Scientist: The target is a ketosteroid isomerase-related protein from Sphingomonadales: MTNKEVVEALYAGFAAGDIPAVTALMAEDIEWNEAEGNKLADRSPYIGPHAVVEGVFQRLAEDFEQFEVDIDTIISEGDLVVTEGRYRATARDTGVKINPRIASFWTVKNGKITAFQQHVDTLILAKAVGGPA

The starting minibinder is: SREALRNLLDELVDALRGDPAAFRYVVGAPSPREQRRRARSLPPEAQEVAAFLIVSYRFLVSSGQISEAEFRELAREALAEAEAA

Backbone model:
């Protein structure tokens, strides 16, 4: 698989709710960084697929319903894959709908994702879950 | 997918072998926060499987790919098949 195809497969697995398929694309020592100012950055960096599932994906499921990722642009150069688009979700506790812009930076080596850095409008996310600004 | 969700249910049943009440307790929780809270009472191996299951299930239900009723049916089938074996 090309590096771009690895990242596409990760998004496809996530959209399908196939979390084992998603984590199978991750290196065992993946470094997963949530955007600074995001609630979930409180434990960044997440090291390893299990930390990502327990620290990120589970808390997303608790905080949001209908969490979707719409990707408009994918580009790759060497080990780096960059995606641009939007998250789309409804905050479970408040009912607030959000669609912040994202730019996501993925590092892929030997067919596995070794790093992720999230960039997102964190003010929209923080307000949706009732966190301090 | 439904198949991936069923596989995770089967894995959880296997990890909780000899304790179908623990399986029902976690799977039967009314919310994702409560499912996660209940899963903390499980053995470590089962906690990891439960985390994958909970995330999968909630995203599938939230996206409308399966219903709550379909999930409950799959969970019942997984437990019944394991108890029959």
């Amino acid at each position: 698989m090309t590096n771009k195809e690895v990242v596409e497969a990760l998004y496809a697995g996530f959209a399908a709710g196939d979390i084992p398929a998603v984590t199978a694309l991750m290196a065992e020592d993946i470094e997963w960084n949530e955007a600074e100012g995001n609630k979930l950055a409180d434990r960044s960096p997440y090291i390893g697929p299990h930390a990502v599932v327990e620290g990120v994906f589970q808390r997303l499921a608790e905080d949001f319903e209908q969490f979707e990722v719409d990707i408009d642009t994918i580009i790759s150069e060497g080990d780096l894959v960059v995606t641009e688009g939007r998250y789309r979700a409804t905050a479970r506790d408040t009912g607030v709908k959000i669609n912040p812009r994202i730019a996501s930076f993925w590092t892929v080596k030997n067919g596995k994702i070794t790093a992720f850095q999230q960039h997102v409008d964190t003010l929209i996310l923080a307000k949706a879950v009732g966190g301090p600004a | 997918s439904r198949e991936a969700l069923r596989n995770l249910l089967d894995e959880l049943v296997d990890a909780l072998r000899g304790d179908p009440a623990a399986f029902r307790y976690v799977v039967g929780a009314p919310s994702p926060r409560e499912q996660r809270r209940r899963a903390r009472s499980l053995p470590p191996e089962a906690q990891e499987v439960a985390a994958f299951l909970i995330v999968s299930y909630r995203f599938l239900v939230s996206s409308g790919q399966i219903s709550e009723a379909e999930f409950r049916e799959l969970a019942r089938e997984a437990l019944a098949e394991a108890e029959a074996a």

Colleague: Every structure and binding verdict here comes from computation, not experiment.

Scientist: Which binds more tightly, p.Ser56Arg or the starting design?

Colleague: The starting design, by a wide predicted margin. Ser56, in binder helix 4, hydrogen-bonds to the backbone of target Gly17. With arginine there is no reliable placement of the binder, perhaps because so long a side chain cannot fit against that loop.

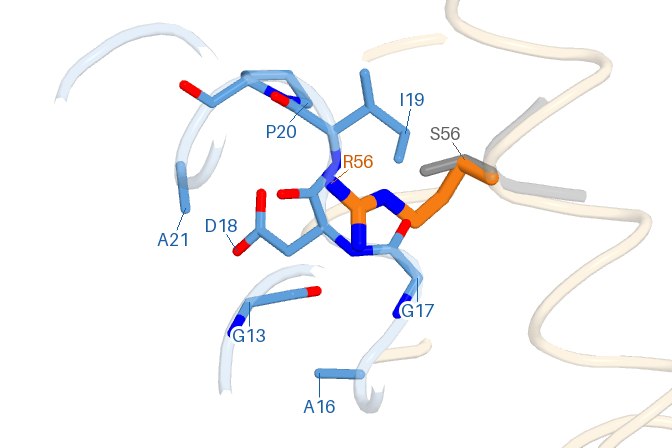
p.Ser56Arg, laid onto the earlier pose near target Gly17, with the old side chain gray, the new orange and target residues blue. These views use one predicted model apiece and draw its polar contacts as dashes; a bond that most other predictions lack is treated as absent in the text.

Scientist: Is p.Pro32Leu harmful or helpful?

Colleague: Very harmful, in the prediction. Pro32, in binder helix 3, rests against target Glu62 and Arg92. The leucine variant's pose is uncertain, so its contacts cannot be read.

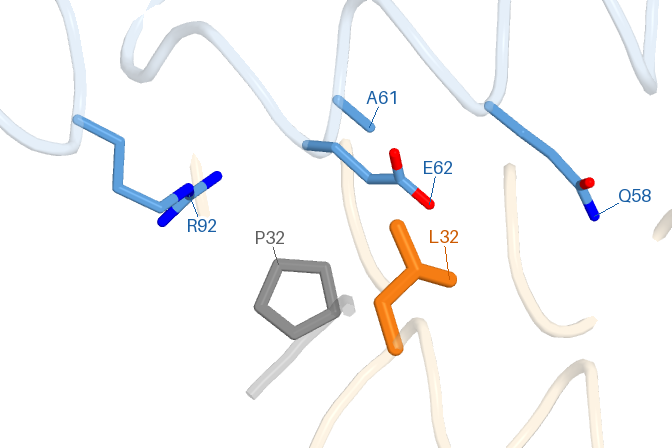
p.Pro32Leu beside target Glu62 and Arg92.

Scientist: Is p.Pro32Phe a stronger or weaker binder?

Colleague: Predicted weaker, again without a dependable pose. Both larger replacements lose ground, suggesting that proline's compact, rigid ring suits this spot.

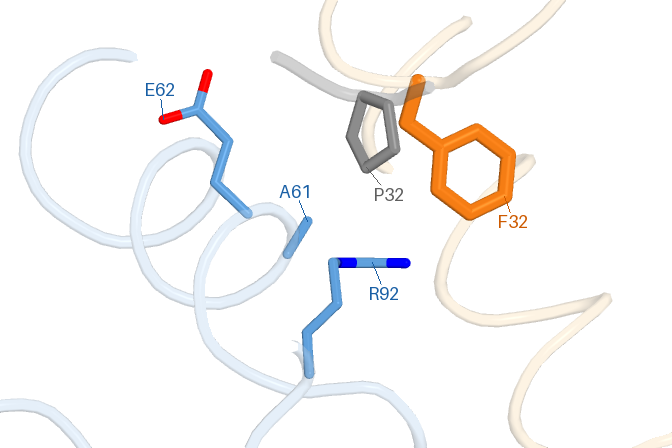
p.Pro32Phe beside target Ala61, Glu62 and Arg92.

Scientist: Does binding survive p.Leu8Phe intact?

Colleague: No, predicted binding weakens sharply. Leu8, in binder helix 1, leans on target Pro20. An aromatic ring may be too bulky there, though the pose is too uncertain to tell.

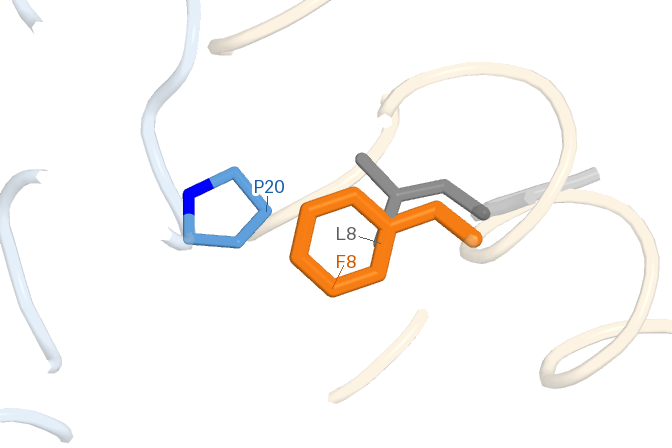
p.Leu8Phe next to target Pro20.

Scientist: What's the verdict on p.Arg36Lys?

Colleague: Unfavorable: weaker predicted binding. Arg36, in binder helix 3, sits near the target's like-charged Arg43 but touches its Gln58 and forms a salt bridge with its Glu62. Lysine keeps the charge yet yields no trustworthy pose, so charge alone seems insufficient.

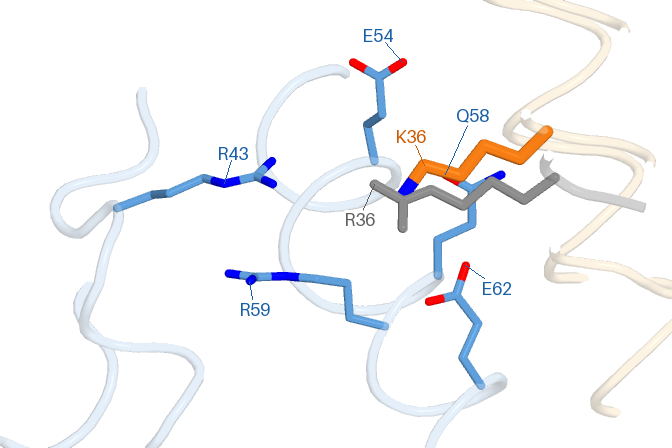
p.Arg36Lys among target Arg43, Gln58 and Glu62.

Scientist: Does p.Phe59Tyr improve or worsen binding?

Colleague: Neither; it looks neutral in the prediction. In binder helix 4, Phe59 contacts target Phe14 and Ala61. Tyrosine keeps Phe14 and trades Ala61 for Ala15 and Gly17, apparently an even exchange. We keep phenylalanine.

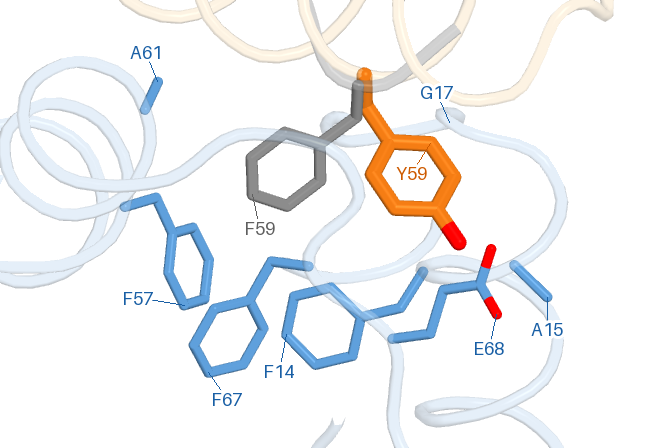
p.Phe59Tyr near target Phe14, Ala15, Gly17 and Ala61.

Scientist: Which binds more tightly, p.Phe52Tyr or the starting design?

Colleague: The variant is predicted to, and becomes the current lead. This helix 4 ring still covers target Ile19, Pro20, Thr23 and Val53, though it leaves His50. Binder Ser62 also gains a hydrogen bond to the backbone of target Gln66, so a subtle repositioning may contribute.

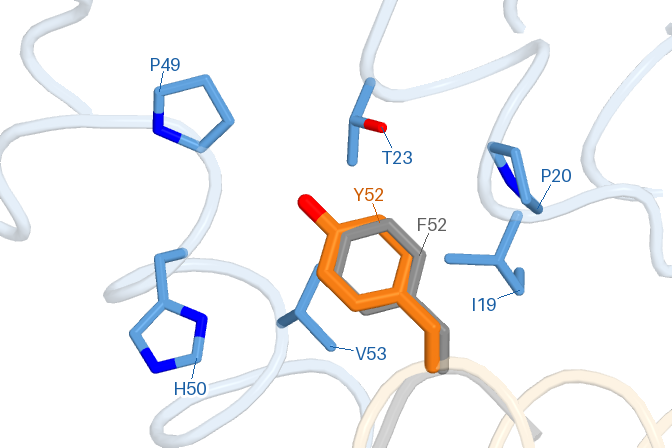
p.Phe52Tyr against target Ile19, Pro20, Thr23 and Val53.

Scientist: Is p.Gln65Leu harmful or helpful?

Colleague: Predicted to be harmful. Gln65, in a binder loop, hydrogen-bonds to the backbone of target Ala15. Leucine only grazes that residue, and its side chain cannot make the bond, which plausibly explains the loss.

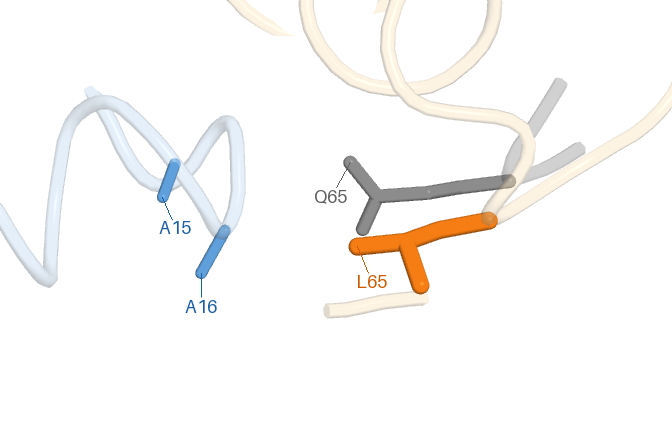
p.Gln65Leu beside target Ala15 and Ala16.

Scientist: Is p.Val55Leu stronger or weaker than the current lead?

Colleague: Much weaker, as modelled. Both residues reach from helix 4 to target Ile19, Phe57 and Gln58. Binder Arg36 gains a salt bridge to target Glu54, but binder Pro32 loses target Ala61 and Glu62. The extra length may wedge the partners apart.

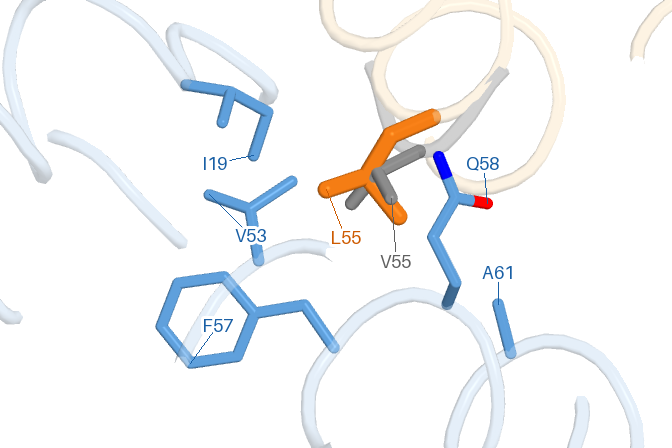
p.Val55Leu against target Ile19, Phe57 and Gln58.

Scientist: Does binding survive p.Tyr52Leu intact?

Colleague: No, it is expected to weaken. Leucine holds target Ile19 and Val53 but gives up Pro20 and Thr23, and binder Pro32 slips off target Ala61 and Arg92. This patch seems to need a ring's breadth.

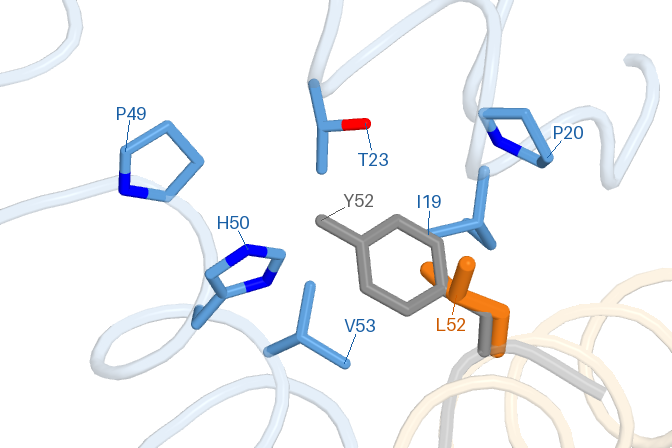
p.Tyr52Leu near target Ile19, Pro20, Thr23 and Val53.

Scientist: What's the verdict on p.Arg58Trp?

Colleague: Favorable: stronger predicted binding, making this the current lead. Arg58, in binder helix 4, hardly reaches target Ala61. Tryptophan settles against target Leu60, Ala61, Phe64 and Phe67 and hydrogen-bonds to the Phe64 backbone. It probably suits this hydrophobic patch by combining a broad ring with an NH donor.

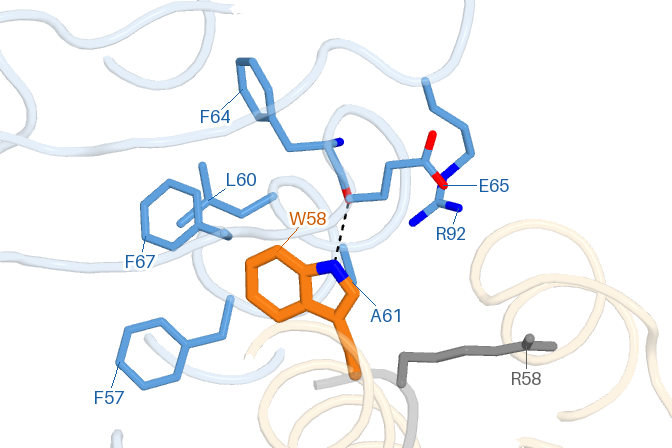
p.Arg58Trp among target Leu60, Ala61, Phe64 and Phe67.

Scientist: Does p.Ile54Gln improve or worsen binding?

Colleague: It greatly improves predicted binding, and the current lead now carries it too. Ile54, in binder helix 4, only brushes target Gln58, whereas glutamine hydrogen-bonds to it. Binder Tyr52 also gains a hydrogen bond to target Thr23, while binder Arg33 loses bonds to target Glu62 and Asp93. Matching amide to amide is a likely part of the benefit.

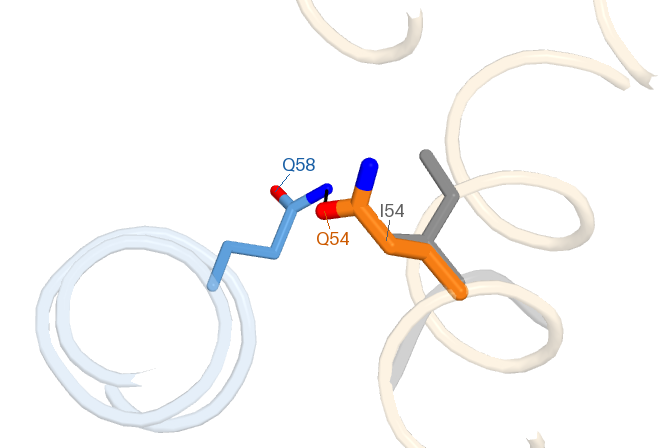
p.Ile54Gln next to target Gln58.

Scientist: Which binds more tightly, p.Phe59Trp or the current lead?

Colleague: The current lead, by far, in the prediction. Binder Phe59 now touches target Phe14, Ile19 and Phe67. Tryptophan adds a hydrogen bond to the Phe14 backbone but loses Ile19. Binder Gln54 loses its hydrogen bond, and Trp58 leaves target Leu60 and Ala61. Since tyrosine is tolerated earlier, the double ring is probably too large.

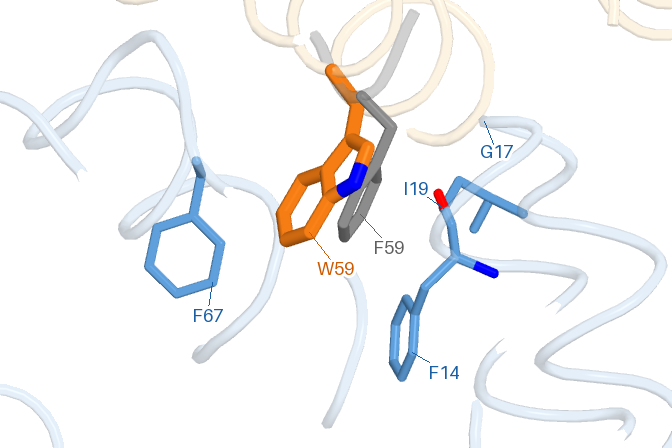
p.Phe59Trp among target Phe14, Ile19 and Phe67.

Scientist: Is p.Gln65Lys harmful or helpful?

Colleague: Harmful, as computed. Lysine keeps the bond to target Ala15 and adds a salt bridge with Glu68. However, binder Trp58 loses its hydrogen bond and its hold on target Leu60 and Ala61, which may outweigh the new charge pair.

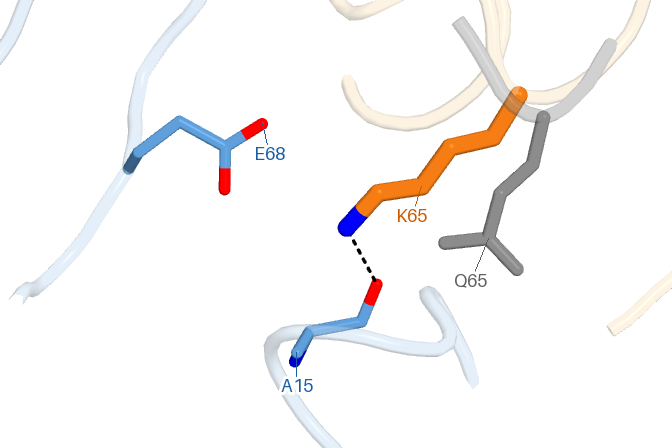
p.Gln65Lys near target Ala15 and Glu68.

Scientist: Is p.Glu48Met a stronger or weaker binder?

Colleague: Neither; it is predicted about on par, so glutamate stays. Both residues lie against target His50 from helix 4, suggesting the charge is dispensable. Binder Tyr52 loses its bond to target Thr23 without evident cost.

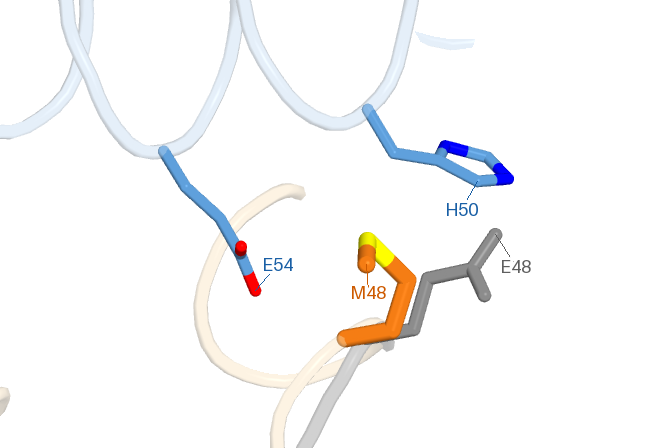
p.Glu48Met beside target His50 and Glu54.

Scientist: Does binding survive p.Tyr52Ser intact?

Colleague: No, predicted binding drops steeply. Serine touches only target Ile19, abandoning Pro20, Thr23 and Val53, and binder Gln54 loses its hydrogen bond. Evidently a hydroxyl without the ring cannot span this patch.

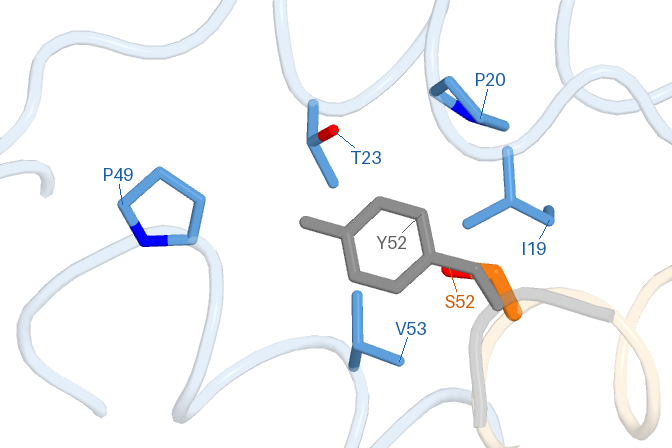
p.Tyr52Ser near target Ile19, Pro20, Thr23 and Val53.

Scientist: What's the verdict on p.Arg36Lys in the current lead?

Colleague: Unfavorable again: weaker predicted binding. Lysine retains the salt bridge to target Glu62, but loses arginine's contact with Gln58 and its hydrogen bond to the Glu54 backbone. Binder Gln54 and Trp58 also lose contacts. Arginine's branched tip probably engages more partners at once.

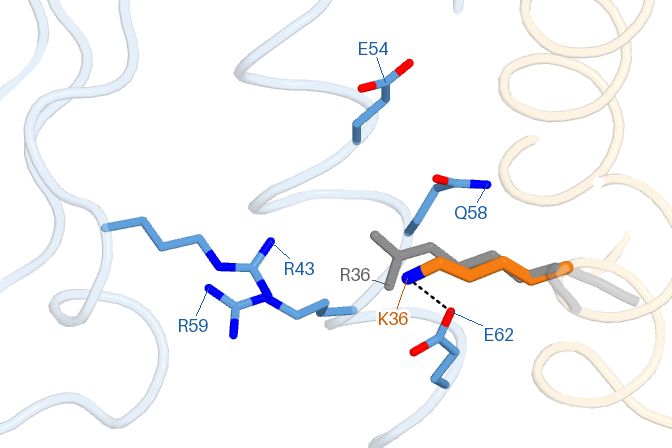
p.Arg36Lys among target Glu54, Gln58 and Glu62.

Scientist: Does p.Leu60Val improve or worsen binding?

Colleague: It worsens predicted binding greatly. Both residues touch target Gly17 from binder helix 4, so the local contact doesn't explain it. Binder Trp58 loses much of its grip, perhaps because valine, less comfortable in helices, shifts this one.

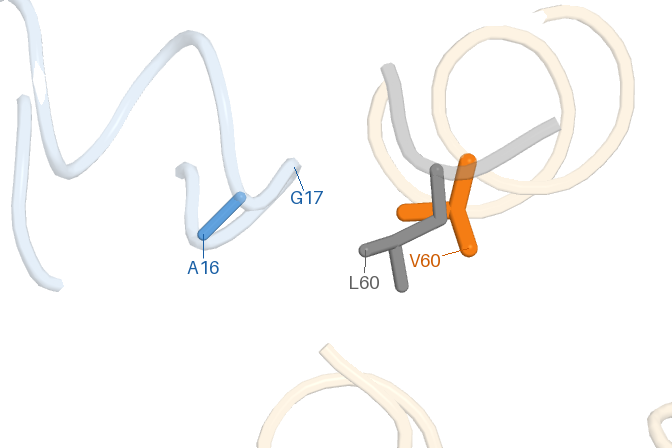
p.Leu60Val beside target Ala16 and Gly17.

Scientist: Which binds more tightly, p.Ser1Val or the current lead?

Colleague: The current lead, by a large predicted margin. At the binder's N-terminus, Ser1 makes a backbone-to-backbone hydrogen bond with target Ala16, whereas valine merely rests against it. Binder Gln54 and Trp58 lose contacts too, suggesting a wider shift.

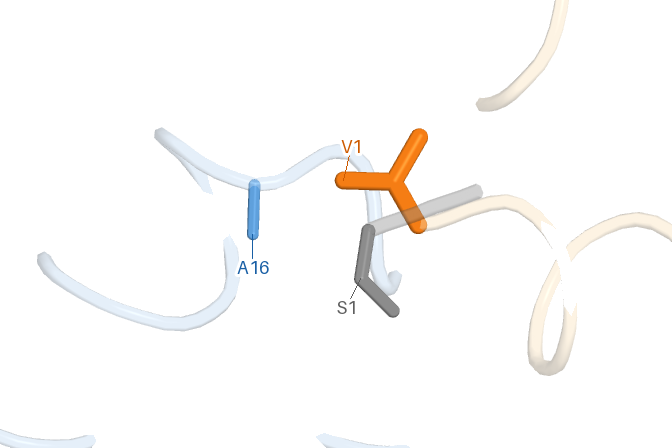
p.Ser1Val next to target Ala16.

Scientist: Which design comes out best overall?

Colleague: The one with p.Phe52Tyr/p.Ile54Gln/p.Arg58Trp, predicted to bind far better than the start, with a confidently modelled interface. Its sequence is: SREALRNLLDELVDALRGDPAAFRYVVGAPSPREQRRRARSLPPEAQEVAAYLQVSYWFLVSSGQISEAEFRELAREALAEAEAA

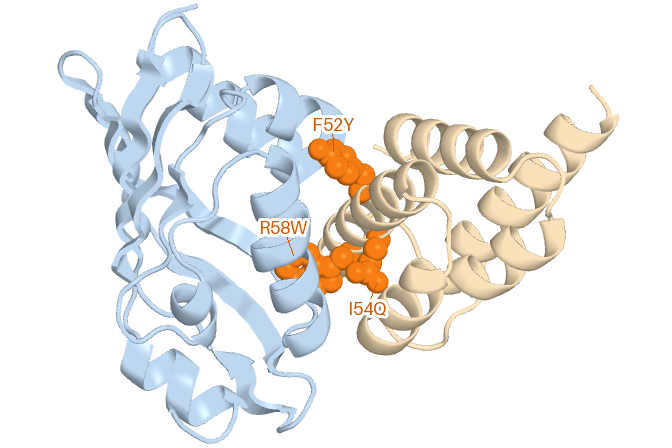
The final complex, target pale blue and binder pale orange, with side chains that differ from the start as orange spheres.

Scientist: What does this target want from a binder?

Colleague: The predictions favor a closely fitted helix 4 with aromatic anchors: Tyr52 over target Ile19, Pro20, Thr23 and Val53; Trp58 against target Leu60, Ala61 and Phe67; and a single ring at 59 against target Phe14. Alongside them, they favor compact Val55, and Leu60 over valine.

Among polar residues, they favor binder Gln54 facing target Gln58, Arg36 pairing with target Glu62, and Ser1, Ser56 and Gln65 bonding to the backbone from target Ala15 to Gly17. Binder position 48 looks more forgiving.

They disfavor extra bulk at binder positions 8, 32, 55 and 56, tryptophan at 59, and losing the ring at 52. A new hydrogen bond or salt bridge is not enough by itself: several variants predicted to be weaker gain one while loosening Trp58 or Gln54.